Nanobody mutants against an Apea-like HEPN domain protein

The target was the Apea-like HEPN domain-containing protein from Nitrospira, possibly a single domain of it.

Target sequence: MTSGRQILQIGNDTVVSSSPHTHGFLPWQPSTWPDPPAMIDANFICVLERILKESILDEIGNVIEDAKKSNNGLQHRGHVVGLALMCSLDAISAYGYRAQSKTYMADFISKHFPPEYKQYAGRFYHIYRASLVHSWNLFEATLFPGNESICNTQGVLSFGLLHFFGALNEAVEDFLGQLKSDAKLQANVLTRYTSLKKTARS

Starting nanobody, numbered sequentially along the chain: QVQLQESGGGLVQPGGSLRLSCAASGTKLSLYKVGWYRQAPGKERELVASITSSGRTTYAESVEGRFTISRDNVKNTLYLQMNSLKPEDTAMYYCRDFLYDSWGQGTQVTVSS

Here is the predicted structure of the unmutated complex.
């Protein structure tokens, strides 16, 4: 259970932070997650929304905000932010699609991302994997710090980190919306959630 | 292109209330962190309140318990309900988009004793 209040120091101000933790669990710690229901309901969708937004999207937003505070900080930290975005894409896409497909990342992008990304959906797993294998290097893409849209120049993908983060936020909203009525997606999500909660070390 | 337009400021007596609005276009306010800043004469802008995409809120200690930030995703509008206003709350109030660093032009709040 979270208290819902924290005292933080931001610049010269002391602030009180409250979280709308409707379920009393820690989004970043699967062992604290509520037991899954037999069937997806509105309460479970709220639980999943907190997991995806609080433990992933809000934290990436905080990292971007902090990077911007330094001179050229987002440019200098673009590789780390890009890696975090790719890992987030992997974790999020797995909820809806890993149970049914080895191409779950591409499936998520194809179904939920803005149109300009969909023709490149199959490229992102390689970008993600290359960043993990080669440590901090996105060999398959050129990253800009700003809001540049995705494009392909002579076989090399390029995109802006802010543009991609915005697209990921839109995709999560769309995914959670579709989850309310898509029975196959609901079954996939329950499988993944149960696996993660059951085996916090696995 | 993100555009933010504040409204709802004005002159109010100590202890009064105001509700500020920030209408957004070119983006959905529900997708990322947004908030209110204020700037009193001769001072730097300071964070008043923020709300994340997940709905988590933060408040400056000086306004905690008196101000409430909220967001209407249907109207794509951010609000700041200000109660128990004090002369020290007198400032220009700005809406901010934390992702693209868009700012509105501000709305003046004056609390006169």
């Amino acid at each position: 259970m979270t208290s819902g209040r924290q005292i933080l120091q931001i610049g010269n101000d002391t602030v009180v932070s409250s979280s709308p933790h409707t379920h009393g669990f820690l989004p970043w710690q699967p062992s604290t997650w509520p037991d899954p229901p037999a069937m997806i309901d509105a309460n479970f969708i709220c639980v999943l929304e907190r997991i995806l937004k609080e433990s992933i999207l809000d934290e990436i937003g905080n990292v971007i905000e902090d990077a911007k505070k330094s001179n050229n900080g987002l440019q200098h930290r673009g590789h780390v932010v890009g890696l975090a975005l790719m890992c987030s894409l992997d974790a999020i896409s797995a909820y809806g699609y890993r149970a049914q497909s080895k191409t779950y990342m591409a499936d998520f992008i194809s179904k939920h991302f803005p149109p300009e990304y969909k023709q490149y959906a199959g490229r992102f797993y390689h970008i993600y994997r290359a960043s993990l294998v080669h440590s901090w290097n996105l060999f398959e893409a050129t990253l800009f710090p700003g809001n540049e849209s995705i494009c392909n120049t002579q076989g090399v993908l390029s995109f802006g980190l802010l543009h991609f983060f915005g697209a990921l936020n839109e995709a999560v909203e769309d995914f959670l919306g579709q989850l309310k009525s898509d029975a196959k997606l609901q079954a996939n999500v329950l499988t993944r959630y149960t696996s993660l909660k059951k085996t916090a070390r696995s | 292109q993100v555009q933010l337009q504040e409204s709802g400021g004005g002159l109010v007596q100590p202890g009064g209330s105001l509700r500020l609005s920030c209408a957004a276009s070119g983006t959905k306010l529900s997708l990322y962190k947004v908030g209110w800043y204020r700037q009193a004469p001769g001072k730097e802008r300071e964070l008043v309140a923020s709300i994340t995409s997940s709905g988590r809120t933060t408040y400056a200690e000086s306004v905690e318990g008196r101000f409430t930030i909220s967001r209407d995703n249907v109207k794509n509008t951010l609000y700041l309900q200000m109660n128990s206003l004090k002369p020290e709350d007198t400032a220009m109030y700005y809406c901010r988009d934390f992702l693209y660093d868009s700012w509105g032009q501000g709305t003046q709040v004056t609390v006169s004793s």

Every structure and binding outcome here was predicted by computer, and none was measured.

1. K28R changed a CDR1 lysine that had no steady contact with the target. Grafting it onto the parent sequence left the predicted grip about the same, and it was not kept. The arginine only grazed target E170 and E173, while binder R96 lost its salt bridge to target E65. Exchanging one long cation for another at the rim seemed to offer little.

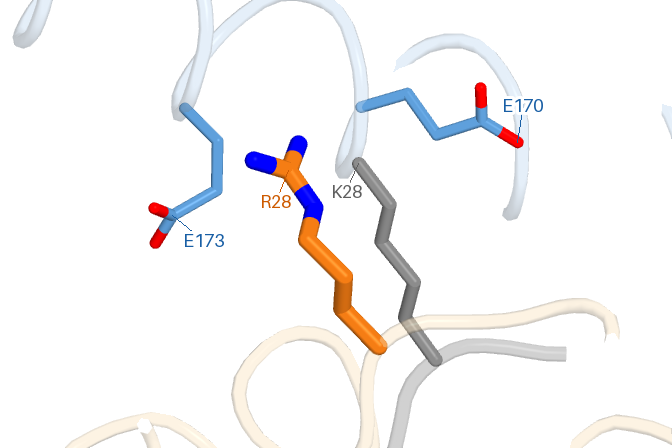
K28R beside target E170 and E173, with the old side chain in gray, the new one in orange and target residues in blue. Only one of the repeated predictions is pictured each time, with dashes for its possible hydrogen bonds; the text goes by what most predictions agree on, which may be fewer bonds.

2. L31N replaced a CDR1 leucine that lay against target N169, E170 and E173. Its predicted effect on binding was strongly unfavorable, and the mutant could not be placed with confidence. These helical target residues are polar, but their side-chain carbons can support a leucine. A shorter, polar amide probably could not supply that packing.

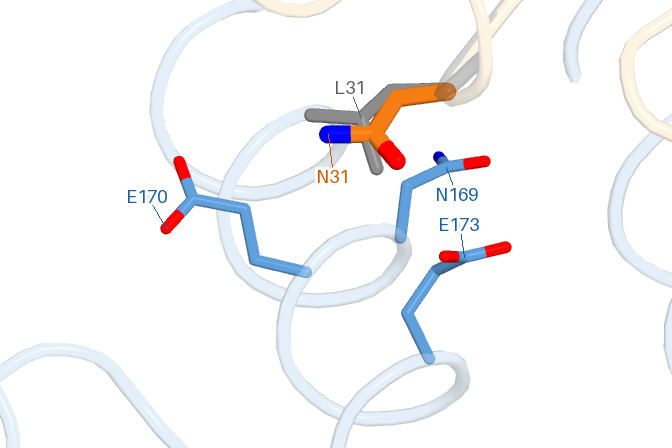
L31N laid onto the parent's pose, near target N169, E170 and E173.

3. Y59D altered a CDR2 tyrosine whose backbone was hydrogen-bonded to the backbone of target V16. Predicted binding improved, and this mutant became the parent sequence. The aspartate had no steady target contact, but the nanobody shifted and its S54 gained a hydrogen bond to target E54. The benefit may have come from that repositioning, since no contact of D59 itself explained it.

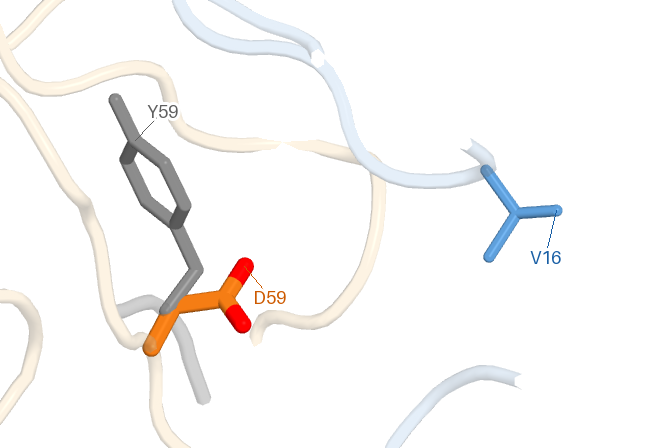
Y59D shown with target V16.

4. S54T added a methyl group to the CDR2 serine that now touched and hydrogen-bonded to target E54. The modelling indicated that, if tested, it should come out ahead of the parent sequence, so it was carried forward alongside Y59D. The pose moved again, and the threonine kept the hydrogen bond while nestling against target E49, R50, K53 and E54. It probably suited this charged helix because it retained the hydroxyl and offered more carbon to the surrounding side-chain stems.

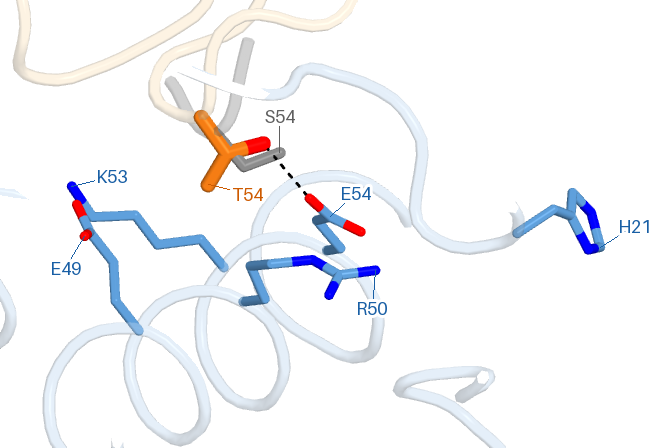
S54T among target H21, E49, R50, K53 and E54.

5. G55T put a branched side chain on a CDR2 glycine that just brushed target S18. With this edit, the complex was predicted to be much less stable. T55 found no steady partner, and the nanobody moved. Binder T52 and S53 gained hydrogen bonds to target D58, but binder Y32, T54 and L99 lost their packing on target F165, R50 and N169, respectively. The loop may have needed a backbone conformation that glycine adopts more easily than threonine.

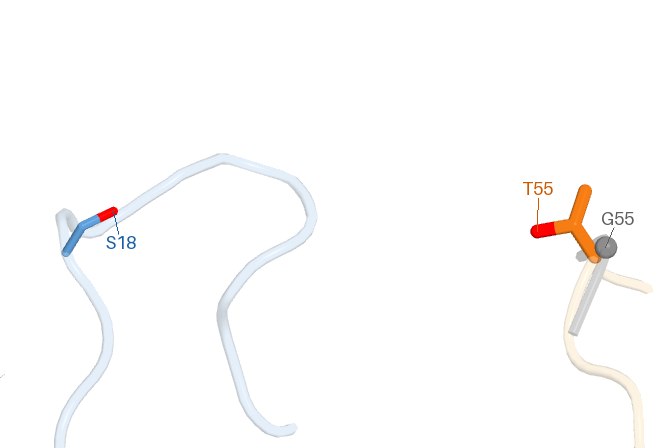
G55T shown with target S18.

6. Y100F removed the hydroxyl from a CDR3 tyrosine that rested on target G166 and hydrogen-bonded to target E170. Grafting it onto the parent sequence greatly loosened the predicted grip. In a shifted pose, the ring lay against target N147 and L162, while binder Y32 left target F165 and binder L99 left target G166. New polar contacts, including a salt bridge from binder K33 to target E65, did not compensate. The hydroxyl's bond to E170 had probably helped hold CDR3 in register.

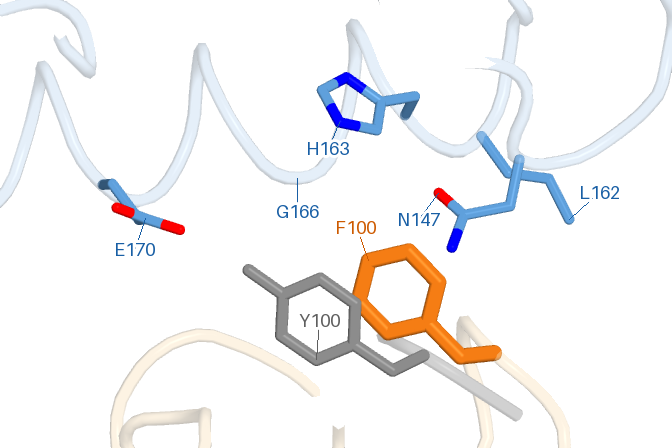
Y100F with target N147, L162, H163, G166 and E170.

7. L99V shortened the CDR3 leucine that packed against target F165, G166 and N169. The predicted effect on binding was heavily unfavorable, and no reliable binding arrangement emerged. Valine is still hydrophobic, but it branches closer to the backbone and probably could not reach across the surface left open by the target's glycine.

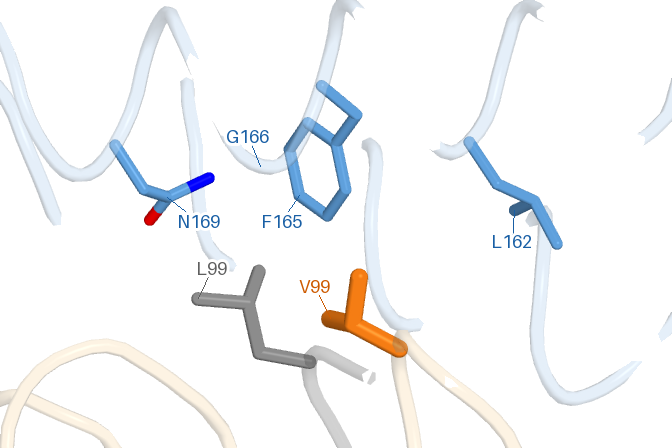
L99V with target L162, F165, G166 and N169.

8. R56H exchanged a CDR2 arginine that made only glancing contact with target S18, S19 and E54. Predicted binding held roughly steady, and the parent sequence stayed as it was. The histidine formed a hydrogen bond to target E54 as the pose adjusted. An exposed bond like this competes with water, which may be why it brought no clear gain.

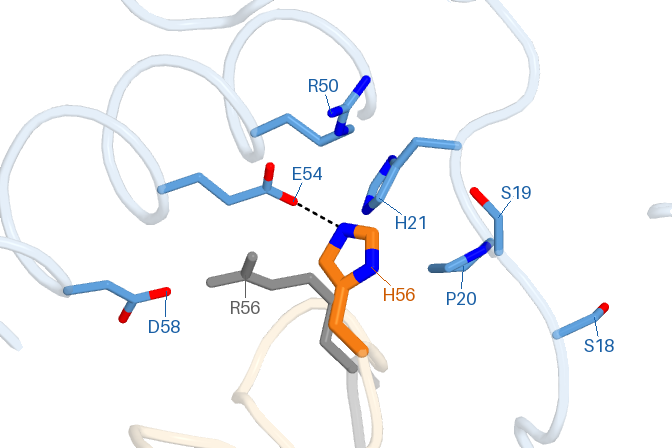
R56H with target S18, S19, P20, H21, R50, E54 and D58.

9. Y32I replaced the CDR1 tyrosine that leaned on target F165. The prediction was that, if tested, it should fall far behind the parent sequence. No pose was convincing enough to read contacts from. Isoleucine kept the hydrophobic character but gave up the ring and hydroxyl, so the flat aromatic shape and its reach toward F165 were plausibly what mattered.

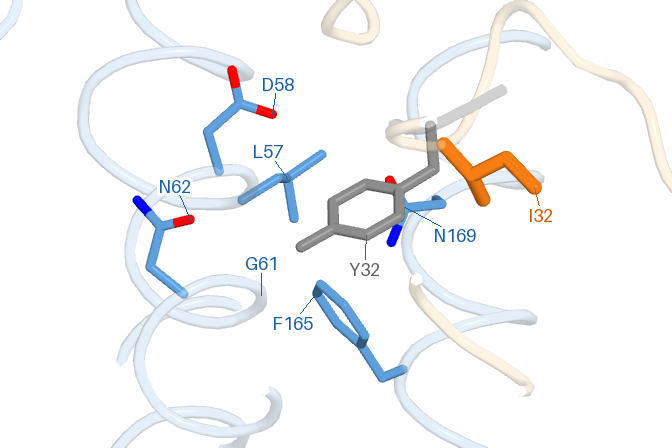
Y32I with target L57, D58, G61, N62, F165 and N169.

10. L31N was tried again, now in the Y59D/S54T background, where the binder's leucine packed on target E170 and E173. Once the binder acquired it, the modelled complex was far less stable, again without a trustworthy pose. Seeing this in both backgrounds strengthened the inference that position 31 needed nonpolar bulk, even opposite acidic residues.

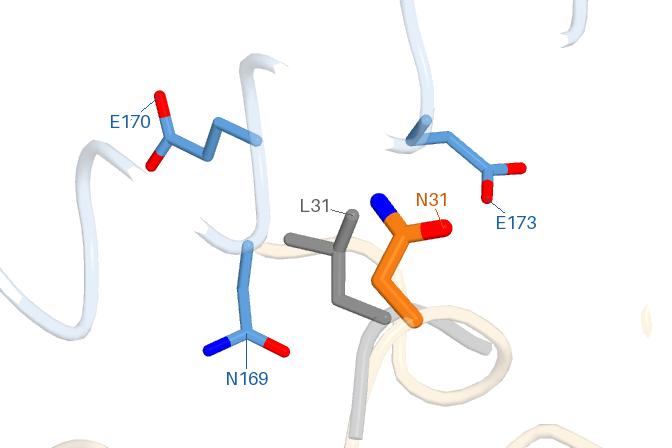
L31N overlaid on the Y59D/S54T pose, near target N169, E170 and E173.

11. R96Q neutralized a CDR3 arginine that formed a salt bridge with target E65 and also sat near the like charge of target K68. Grafting it onto the parent sequence sharply weakened the predicted hold, and the nanobody's position became uncertain. Any relief from repulsion by K68 was apparently outweighed by losing the pairing with E65.

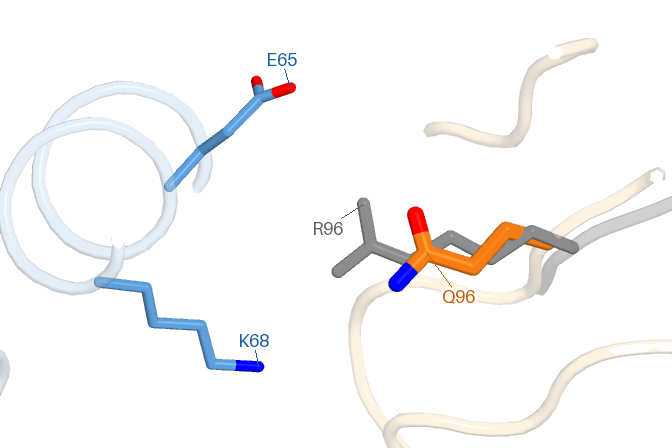
R96Q shown with target E65 and K68.

12. L99G stripped away the binder side chain that covered target F165, G166 and N169. Its effect on binding was computed to be strongly unfavorable, with no dependable pose. Glycine would leave that patch uncovered and make CDR3 more flexible. As with valine, the simplest reading was that the leucine's fit had been lost.

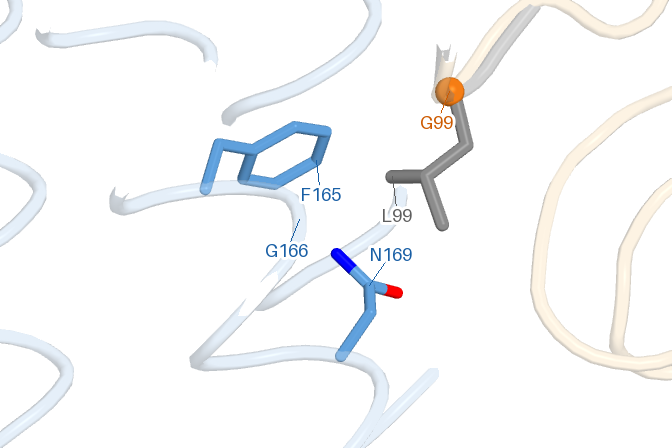
L99G laid onto the parent's pose, against target F165, G166 and N169.

13. R96N put a short amide in place of the binder arginine that paired with target E65 near target K68. Predicted binding deteriorated badly relative to the parent sequence, and the mutant had no well-defined placement. Asparagine and glutamine both lack arginine's charge and reach, so these mutants suggested a need for a long cation without separating the two properties.

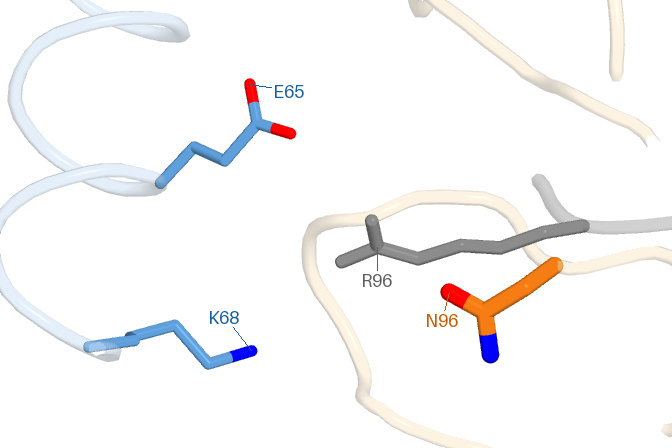
R96N shown with target E65 and K68.

14. T54N changed the CDR2 threonine that sat against target E49, R50, K53 and E54 and hydrogen-bonded to the last of these. If tested, it was expected to trail the parent sequence by a wide margin. Its docking was too uncertain to interpret. Asparagine can form hydrogen bonds too, so the ordering of threonine, serine and asparagine pointed to a compact hydroxyl side chain, preferably with a methyl for packing.

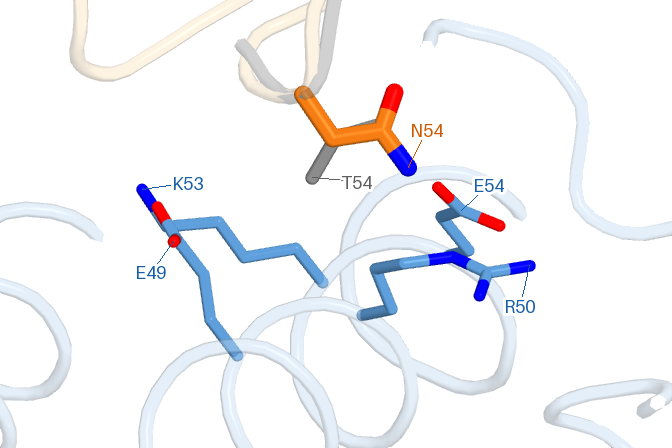
T54N laid onto the parent's pose, among target E49, R50, K53 and E54.

15. S53Q lengthened a CDR2 serine that rested against target K53. Assuming this edit, the predicted complex was much less stable. The glutamine still touched K53 and gained a hydrogen bond to target N169, but the pose shifted. Binder Y32 came off target F165, binder T54 came off target R50, and binder Y100 lost its bond to target E170. Accommodating the longer side chain seemed to cost more than its new bond returned.

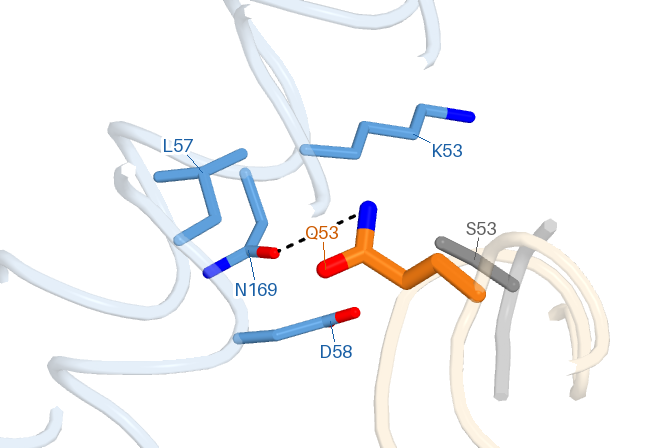
S53Q with target K53, L57, D58 and N169.

16. L99I moved the branch point of the binder leucine lying on target F165, G166 and N169. Grafting it onto the parent sequence substantially loosened the predicted grip. The isoleucine kept F165, lost G166 and N169, and made a backbone hydrogen bond to target K68. In the shifted pose, binder Y32 and S53 left target F165 and K53, and gains such as binder K33 pairing with target E65 did not make up the difference. Taken with valine and glycine, this suggested that the site needed leucine's shape as well as its size.

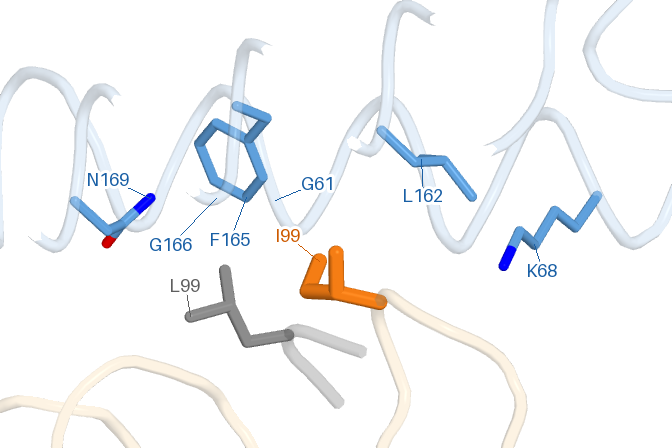
L99I with target G61, K68, L162, F165, G166 and N169.

The best design overall was Y59D/S54T. It was predicted to bind far better than the starting nanobody, although its modelled interface was only moderately confident.

Final sequence: QVQLQESGGGLVQPGGSLRLSCAASGTKLSLYKVGWYRQAPGKERELVASITSTGRTTDAESVEGRFTISRDNVKNTLYLQMNSLKPEDTAMYYCRDFLYDSWGQGTQVTVSS

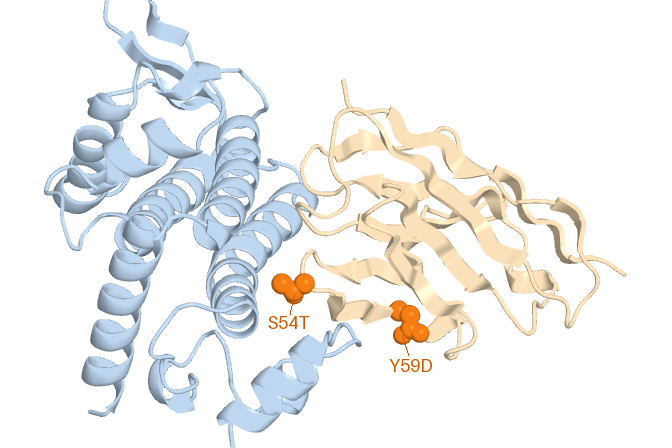
The whole final complex, with the target in pale blue, the nanobody in pale orange and the side chains that differ from the start as orange spheres.

The predictions favored a binder that fitted closely against the target's helices. Around target F165, G166 and N169, that meant leucine at binder position 99 and an aromatic tyrosine at 32. At target E170 and E173, it meant leucine at 31 for packing and tyrosine at 100 for its hydrogen bond to E170. Target E65 was best met by the long, positive R96. Binder F98 also packed on E65 and binder D101 paired with target K68, though neither was varied.

Along target E49 to E54, the predictions preferred compact CDR2 residues: serine at 53, threonine at 54 and glycine at 55. Aspartate at 59 was favored over tyrosine, apparently indirectly, while binder positions 28 and 56 tolerated the substitutions tried. They argued against amides at 31, 53, 54 or 96, smaller or differently branched residues at 99, and removing the ring at 32 or the hydroxyl at 100. New hydrogen bonds and salt bridges were a poor trade whenever the pose that made them gave up the packing of binder Y32 on target F165.